A binder for this site had to cover greasy and aromatic side chains spread across helices and a neighbouring strand, while accommodating the polar and charged groups among them. Burying nonpolar surface generally favors association, but burying a polar group without a partner carries a cost. The target was a type II toxin-antitoxin system RelE/ParE family toxin from Micromonosporaceae, and the binder was a 66-residue minibinder.

Target sequence: MTKEWQFYEAPGGGSPVQKAIGKYQLTTAELARLYVVMNRVAEGRTRPGDVKALRDGVLEVRVRIGSRNFRLAYAELDGGLVLLGLHFFHKQRQVEDRHIDTAADRLKDWLSRHGA

Starting binder: DEEVEEALKDIKRRGRRNYIYYLRFKKGLSKEEVREALKKMTMEDALHFAMTPPGEGSEELAKEFD

Backbone model:
């Protein structure tokens, strides 16, 4: 069963995840690596360490690219068929609650606007 | 790396297809405006749209811009 990615959109339009990815100036190879991992998640072929459940309905995809560790926070919707990308960030030494809170706030906002 | 090369090819193909659909039907851009936007399309844009589901008729629509 293949799940489908969607991405949170702010009320005024625009995609915070897309903007965050651009902010980190990933190389084309690094973007391709992110794509590979996201596809594994969507296709149900996750490897140990690919994903972790957090809190407030938020999960994360974990991607290490060279020396940098990135996270894509997401939620599972529509009975697990939809993966909603919420927040993309660089993880340094510790997972900060502010990143989880950002993702949770975006999920709440998105659900309030899509008939939740 | 062979996996990276295949991923890049797929990102570009699916990203372009889905971006065209988004611009035409979600943003209402004219054909000419879409052509200009495609010139500015980044790999980040391509990744974003490659990961989204294809709109109905998006393959046929994309051929109009080849």
């Amino acid at each position: 069963m293949t799940k489908e990615w969607q991405f949170y959109e702010a009320p005024g339009g625009g995609s915070p995840v897309q903007k965050a990815i651009g902010k980190y100036q990933l190389t084309t190879a690094e973007l391709a690596r992110l794509y590979v991992v996201m596809n594994r998640v969507a296709e149900g072929r996750t490897r140990p360490g690919d994903v972790k459940a957090l809190r407030d309905g938020v999960l994360e995809v974990r991607v290490r690219i060279g020396s940098r560790n990135f996270r894509l926070a997401y939620a599972e919707l529509d009975g697990g068929l939809v993966l909603l990308g919420l927040h993309f960030f660089h993880k340094q030494r510790q997972v900060e609650d502010r990143h989880i809170d950002t993702a949770a706030d975006r999920l709440k906002d998105w659900l309030s606007r899509h008939g939740a | 790396d062979e996996e990276v090369e295949e991923a890049l090819k797929d990102i570009k193909r699916r990203g372009r297809r889905n971006y065209i659909y988004y611009l035409r039907f979600k943003k209402g851009l004219s054909k000419e405006e879409v052509r200009e936007a495609l010139k500015k399309m980044t790999m980040e844009d391509a990744l974003h749209f490659a990961m989204t589901p294809p709109g109905e008729g998006s393959e046929e629509l994309a051929k109009e811009f080849d």

All structures and effects on binding described here came from a predictive model, not from laboratory tests.

The binder's first helix lay along target T28 to V36, while its third helix and the following loop reached across target L31, I21 and Q18 toward F7. Both helices met target Y35. Each candidate was made from, and compared with, the best design so far, called the template.

## Candidate 1: A50V+P53L

Binder A50, in the third helix, grazed target Y35, and loop residue P53 rested on target E4. With A50V+P53L, predicted binding suffered. V50 reached Y35, but L53 found no lasting partner, and despite some gains elsewhere, the binder's contacts with target W5, L31 and A32 thinned. Losing proline's rigidity may have unsettled the loop.

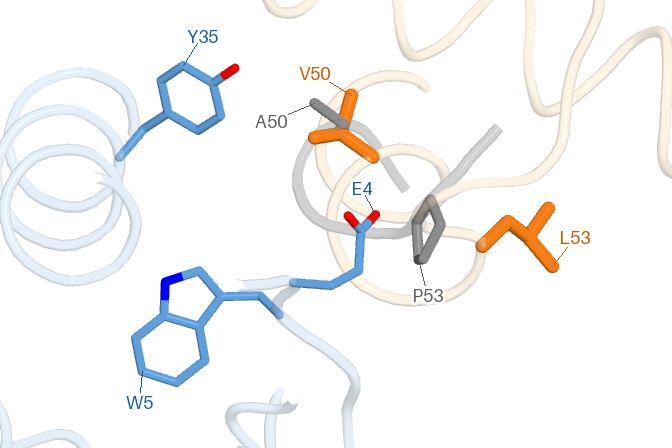
A50V+P53L near target E4, W5 and Y35, with old side chains gray, new ones orange and target residues blue. Only one of the repeated predictions is pictured each time, with dashes for its possible hydrogen bonds; the text follows the consensus of the predictions, so the two can differ.

## Candidate 2: L8Y+L47Y

Binder L8, in the first helix, touched target T28 and A32, while L47, in the third, touched target L34 and Y35. In this model, L8Y+L47Y appeared to leave the binder worse at binding. Y47 added target I21, L31 and M38, but Y8 lost A32. A poor fit at position 8, or a hydroxyl in greasy surroundings at 47, may have outweighed the wider coverage.

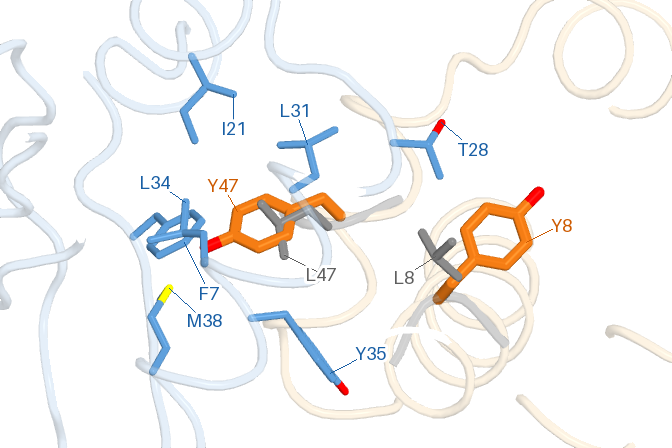
L8Y+L47Y with target I21, T28, L31, L34, Y35 and M38.

## Candidate 3: E3A+L47V

Binder E3, in the first helix, formed a salt bridge with target R33 and touched V36; binder L47 met target L34 and Y35. E3A+L47V was expected to weaken binding greatly. The model could not place the binder reliably, leaving no contacts to interpret. Removing a charge pair while shortening a hydrophobic anchor plausibly cost too much.

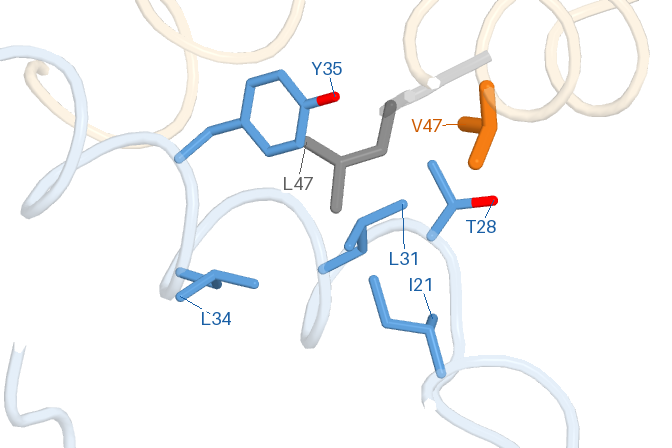
L47V beside target I21, L31, L34 and Y35.

## Candidate 4: E3M+F49I

This candidate replaced binder E3, the partner of target R33 and V36, and F49, which skimmed target Q18. Set against the template, E3M+F49I was predicted to bind far more weakly. No dependable arrangement emerged. Methionine could not preserve the salt bridge, and F49 may have supported the binder's own fold, but neither explanation was isolated.

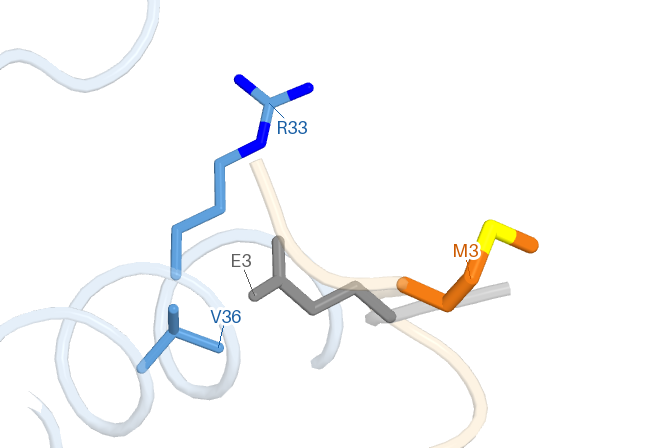
E3M beside target R33 and V36.

## Candidate 5: K9E+D10E

In the first helix, binder K9 had no regular target partner, while D10 lay against target Y35 and hydrogen-bonded to it. As for K9E+D10E, modelled binding was essentially unaffected. E9 stayed clear of the target and E10 kept both interactions, probably because the longer side chain offered the same carboxylate.

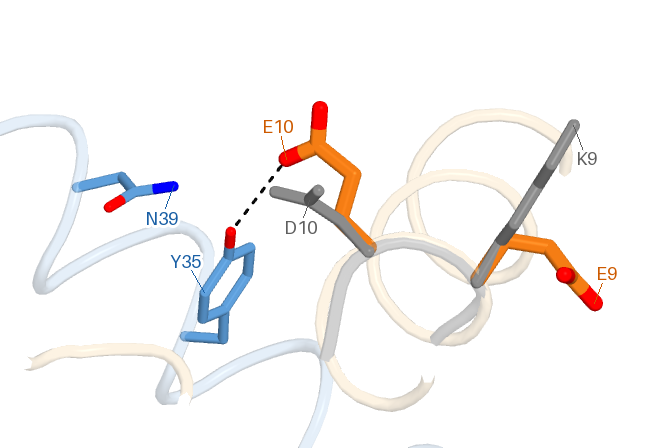
K9E+D10E near target Y35 and N39.

## Candidate 6: A7M+L8I

Binder A7 nestled against target A32 and Y35, and its neighbour L8 met target T28 and A32. In the model, A7M+L8I left the binder much worse at binding. Its position became uncertain. Alanine lets helices approach closely, so methionine may have held them apart, while isoleucine added branching near the backbone.

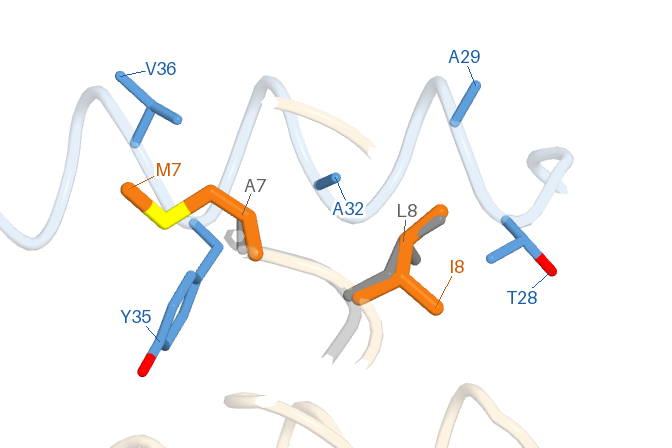
A7M+L8I facing target T28, A32, Y35 and V36.

## Candidate 7: A7Y+L8V

The same binder pair, A7 and L8, which covered target T28, A32 and Y35, became tyrosine and valine. A7Y+L8V was expected to weaken binding sharply. Again the model found no trustworthy placement. A smaller residue at 8 apparently could not offset a ring at 7, and valine also favors helices less than leucine does.

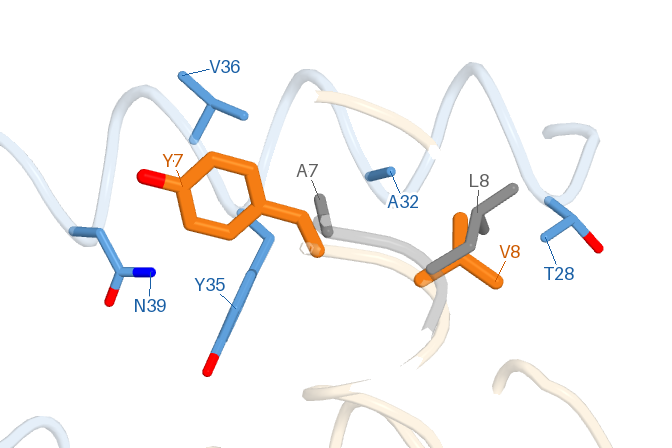
A7Y+L8V facing target T28, A32 and Y35.

## Candidate 8: R14I+L47F

Binder R14, in the first helix, hydrogen-bonded to target Y35, and L47 touched both Y35 and L34. Compared with the template, R14I+L47F was predicted to bind more tightly, and it became the new template.

F47 spread across target I21, L31, L34, Y35 and M38. I14 only brushed Y35, and the hydrogen bonds from binder positions 10 and 14 disappeared. Filling the hydrophobic hollow probably repaid those losses. Tyrosine had reached the same residues in candidate 2, so its hydroxyl or the accompanying L8Y may explain that different result.

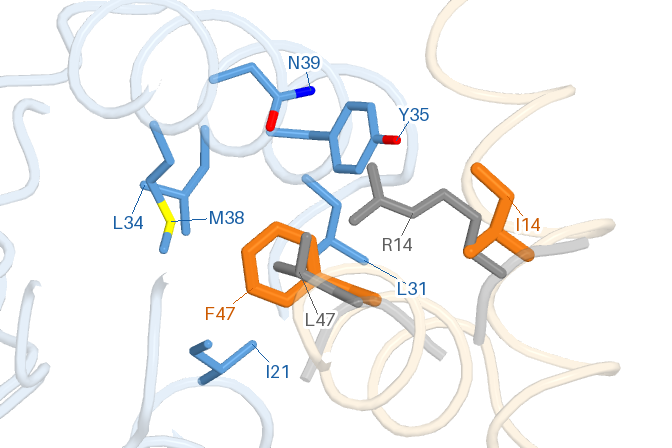
R14I+L47F with target I21, L31, L34, Y35 and M38.

## Candidate 9: E3K+D45T

In this template, binder E3 touched target V36 without its earlier salt bridge, and D45, in the third helix, hydrogen-bonded to target Q18. With E3K+D45T, computed binding suffered. K3 brought positive charge near target R45 and R47, and T45 hardly reached Q18. Repulsion, the missing hydrogen bond or both could have been responsible.

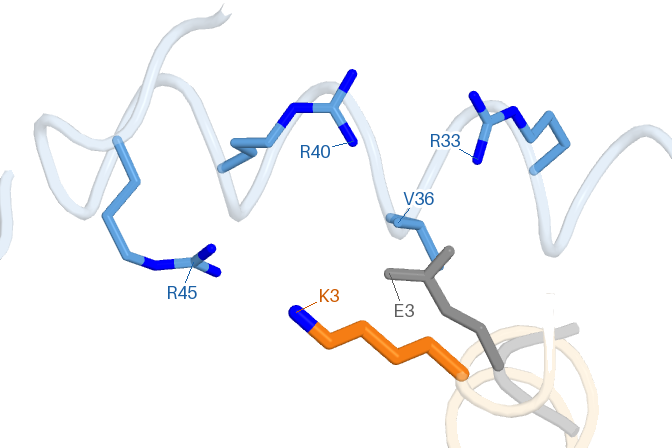
E3K near target R33, V36, R40 and R45.

## Candidate 10: A7L+E44P

Binder A7 sat against target A32 and Y35, while E44, in the third helix, lightly touched target Q18, I21, G22, L26 and L31. In this model, A7L+E44P appeared to leave a far poorer binder. No credible complex formed. Leucine may have crowded the first helix, and proline, which lacks a backbone NH, may have disturbed the third.

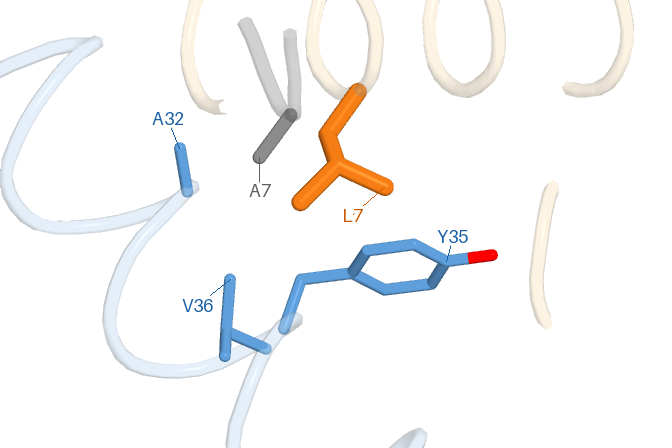
A7L beside target A32, Y35 and V36.

## Candidate 11: V4I+E44L

Binder V4, in the first helix, now touched target R33, and E44 hovered over the patch around target I21. V4I+E44L was expected to improve binding, and both mutations were carried forward.

I4 contacted target A29, A32 and R33, while L44 settled against target Q18 and I21. Isoleucine's extra carbon extended its reach, and leucine removed a charge from largely nonpolar surroundings. Either could account for the gain.

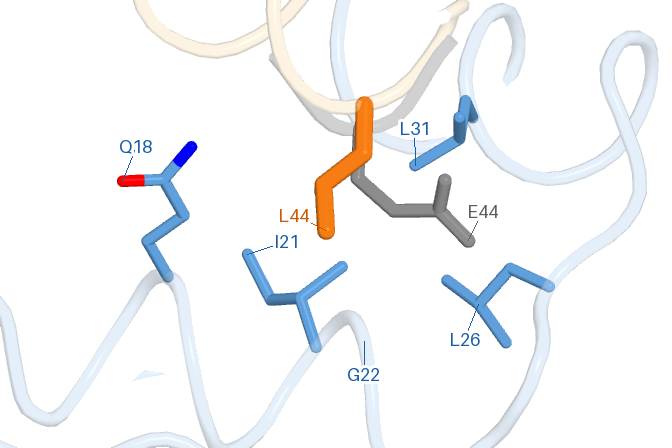
E44L with target Q18, I21, G22, L26 and L31.

## Candidate 12: D10F+L44Y

Binder D10 leaned on target Y35, and L44 on target Q18 and I21. Relative to the template, D10F+L44Y was predicted to bind much more weakly. F10 kept Y35. Y44 left Q18 but reached target G22, Q25, L26 and L31, hydrogen-bonding to the L26 backbone, while binder I4 lost target A29. These contacts did not explain so large a drop.

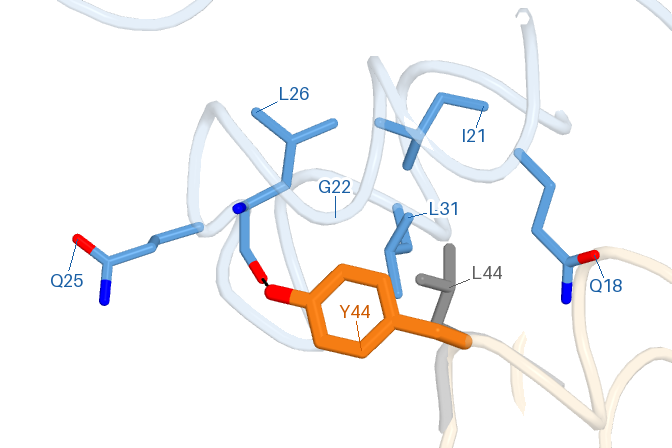
L44Y among target Q18, I21, G22, Q25, L26 and L31.

## Candidate 13: E3K+L8A

Binder E3 touched target V36, and L8 covered target T28 and A32. In the case of E3K+L8A, predicted binding was about unchanged, and the template stayed. K3 lay near target R40 and R47, A8 kept only faint contact, and binder M43 picked up target L31. This tolerance of lysine cast suspicion on D45T in candidate 9, although the templates differed.

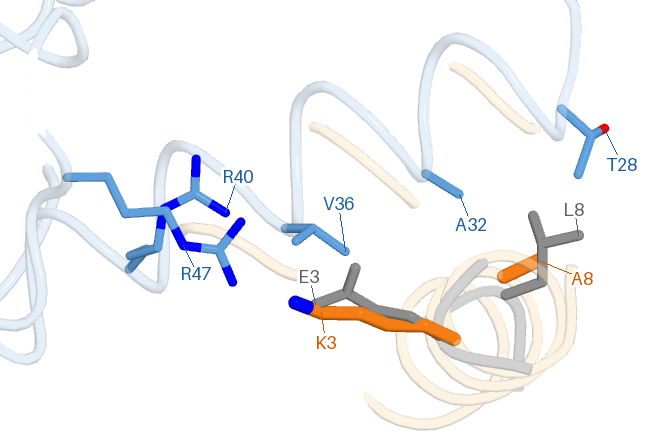
E3K+L8A with target T28, A32, V36, R40 and R47.

## Candidate 14: A7M+P53F

Binder A7 met target A32 and Y35, and P53 met target E4. In the model, A7M+P53F made the binder far worse at binding. M7 traded A32 for V36, binder D10 lost Y35, and F53 made no persistent contact. The shift suggested that methionine could not fit where alanine had, though the loop mutation may also have contributed.

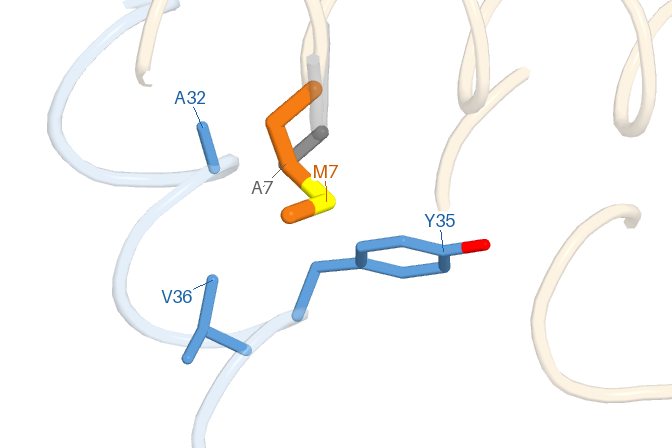
A7M against target A32, Y35 and V36.

## Candidate 15: I14G+M51N

Binder I14 scarcely touched target Y35, whereas M51, in the third helix, contacted target W5, F7, Y35 and M38. I14G+M51N was expected to improve binding, and it became the template.

G14 sat free of the target, and N51 kept F7, Y35 and M38 but released W5. Binder F47 regained target M38, and P53 added target Q6. Smaller side chains may have let neighbours settle closer, but the contacts offered no firm explanation.

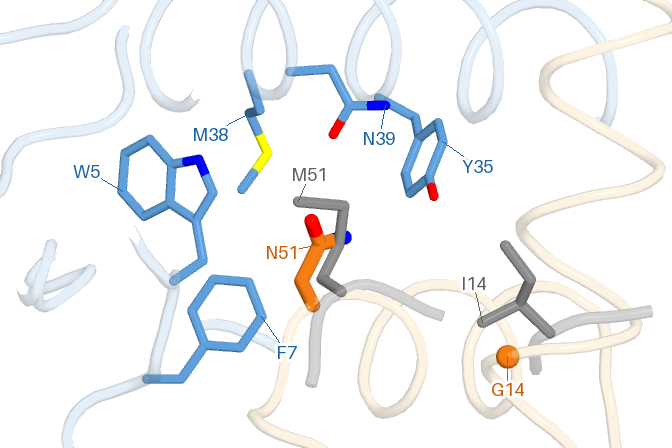
I14G+M51N near target W5, F7, Y35 and M38.

## Candidate 16: L44T+D45Y

Binder L44 rested on target Q18 and I21, and D45 hydrogen-bonded to Q18. Against the template, L44T+D45Y was predicted to bind far more weakly. T44 only skimmed the patch, Y45 touched Q18 without the hydrogen bond, and binder M43 lost target T28. Giving up a nonpolar contact and a polar one together probably loosened this end of the helix.

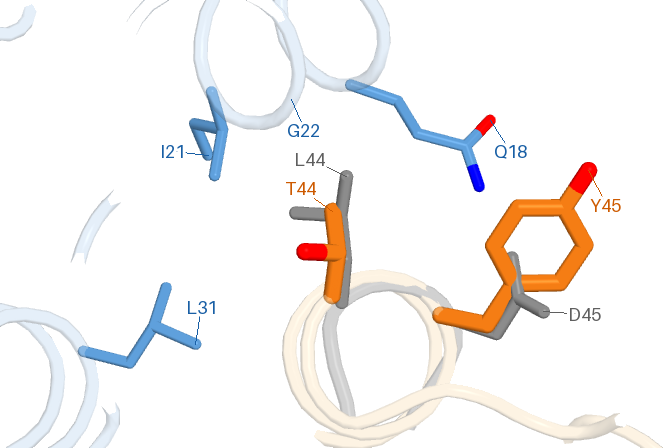
L44T+D45Y with target Q18, I21, G22 and L31.

## Candidate 17: N51T+P53T

Binder N51 contacted target F7, Y35 and M38, and P53 contacted target E4 and Q6. With N51T+P53T, modelled binding suffered. T51 retained the same partners, but T53 lost Q6. As with the other replacements at 53, a more flexible loop was a possible cause.

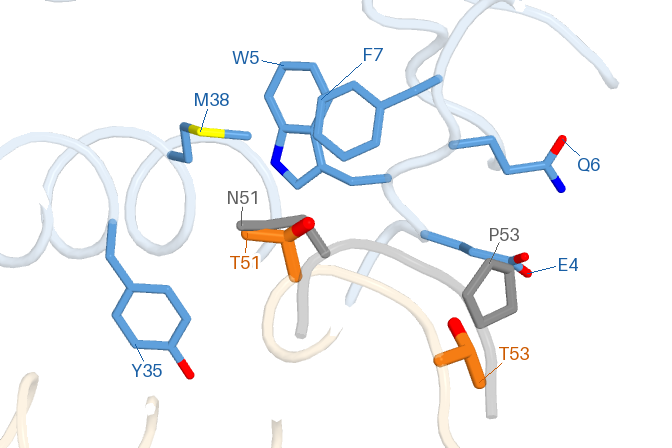
N51T+P53T beside target E4, Q6, F7, Y35 and M38.

## Candidate 18: M43L+L44M

In the third helix, binder M43 touched target T28, and L44 touched target Q18 and I21. In this model, M43L+L44M appeared to leave the binder much worse at binding. Both new residues kept those partners and added target L31, but binder F47 lost target M38. Crowding around L31 may have shifted the helix, although that alone hardly explained the size of the decline.

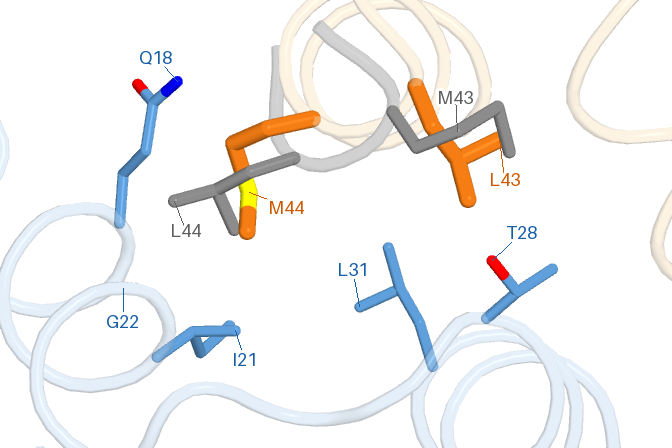
M43L+L44M with target Q18, I21, T28 and L31.

## What the target wanted

The best design was candidate 15, carrying V4I+R14G+E44L+L47F+M51N. It was predicted to bind far better than the starting binder, with a confidently modelled interface.

Final binder: DEEIEEALKDIKRGGRRNYIYYLRFKKGLSKEEVREALKKMTMLDAFHFANTPPGEGSEELAKEFD

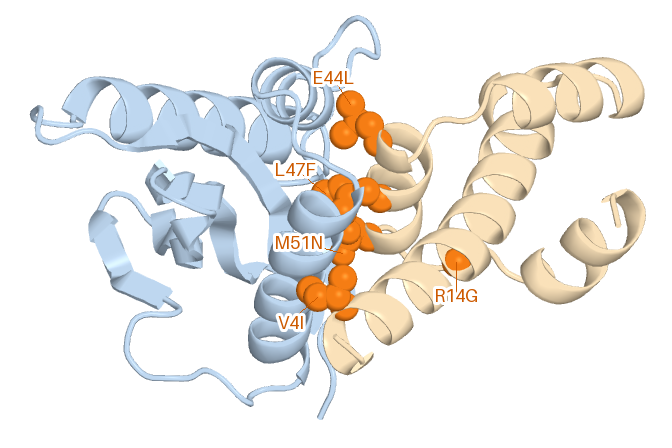
The whole final complex, with the target pale blue, the binder pale orange and side chains that differ from the start as orange spheres.

Because mutations came in pairs, preferences at single positions remained inferences. In the binder's third helix, the predictions favored phenylalanine at 47, over target I21, L31, L34, Y35 and M38, and leucine at 44, against target Q18 and I21. They also favored keeping M43 on target T28 and the hydrogen bond from D45 to target Q18. Binder H48 and a compact N51 covered target F7, with P53 against target E4 and Q6.

In the first helix, the predictions favored a small alanine at 7, flanked by nonpolar I4, L8 and I11 along target A29, A32 and Y35. Position 8 tolerated alanine in one pairing, and hydrogen bonds from positions 10 and 14 to target Y35 appeared dispensable.

The predictions argued against enlarging binder A7 or replacing L44, D45 or P53, since every candidate that did so fared worse. They also warned against adding bulk simply to touch more of the target, because wider contact repeatedly accompanied weaker predicted binding.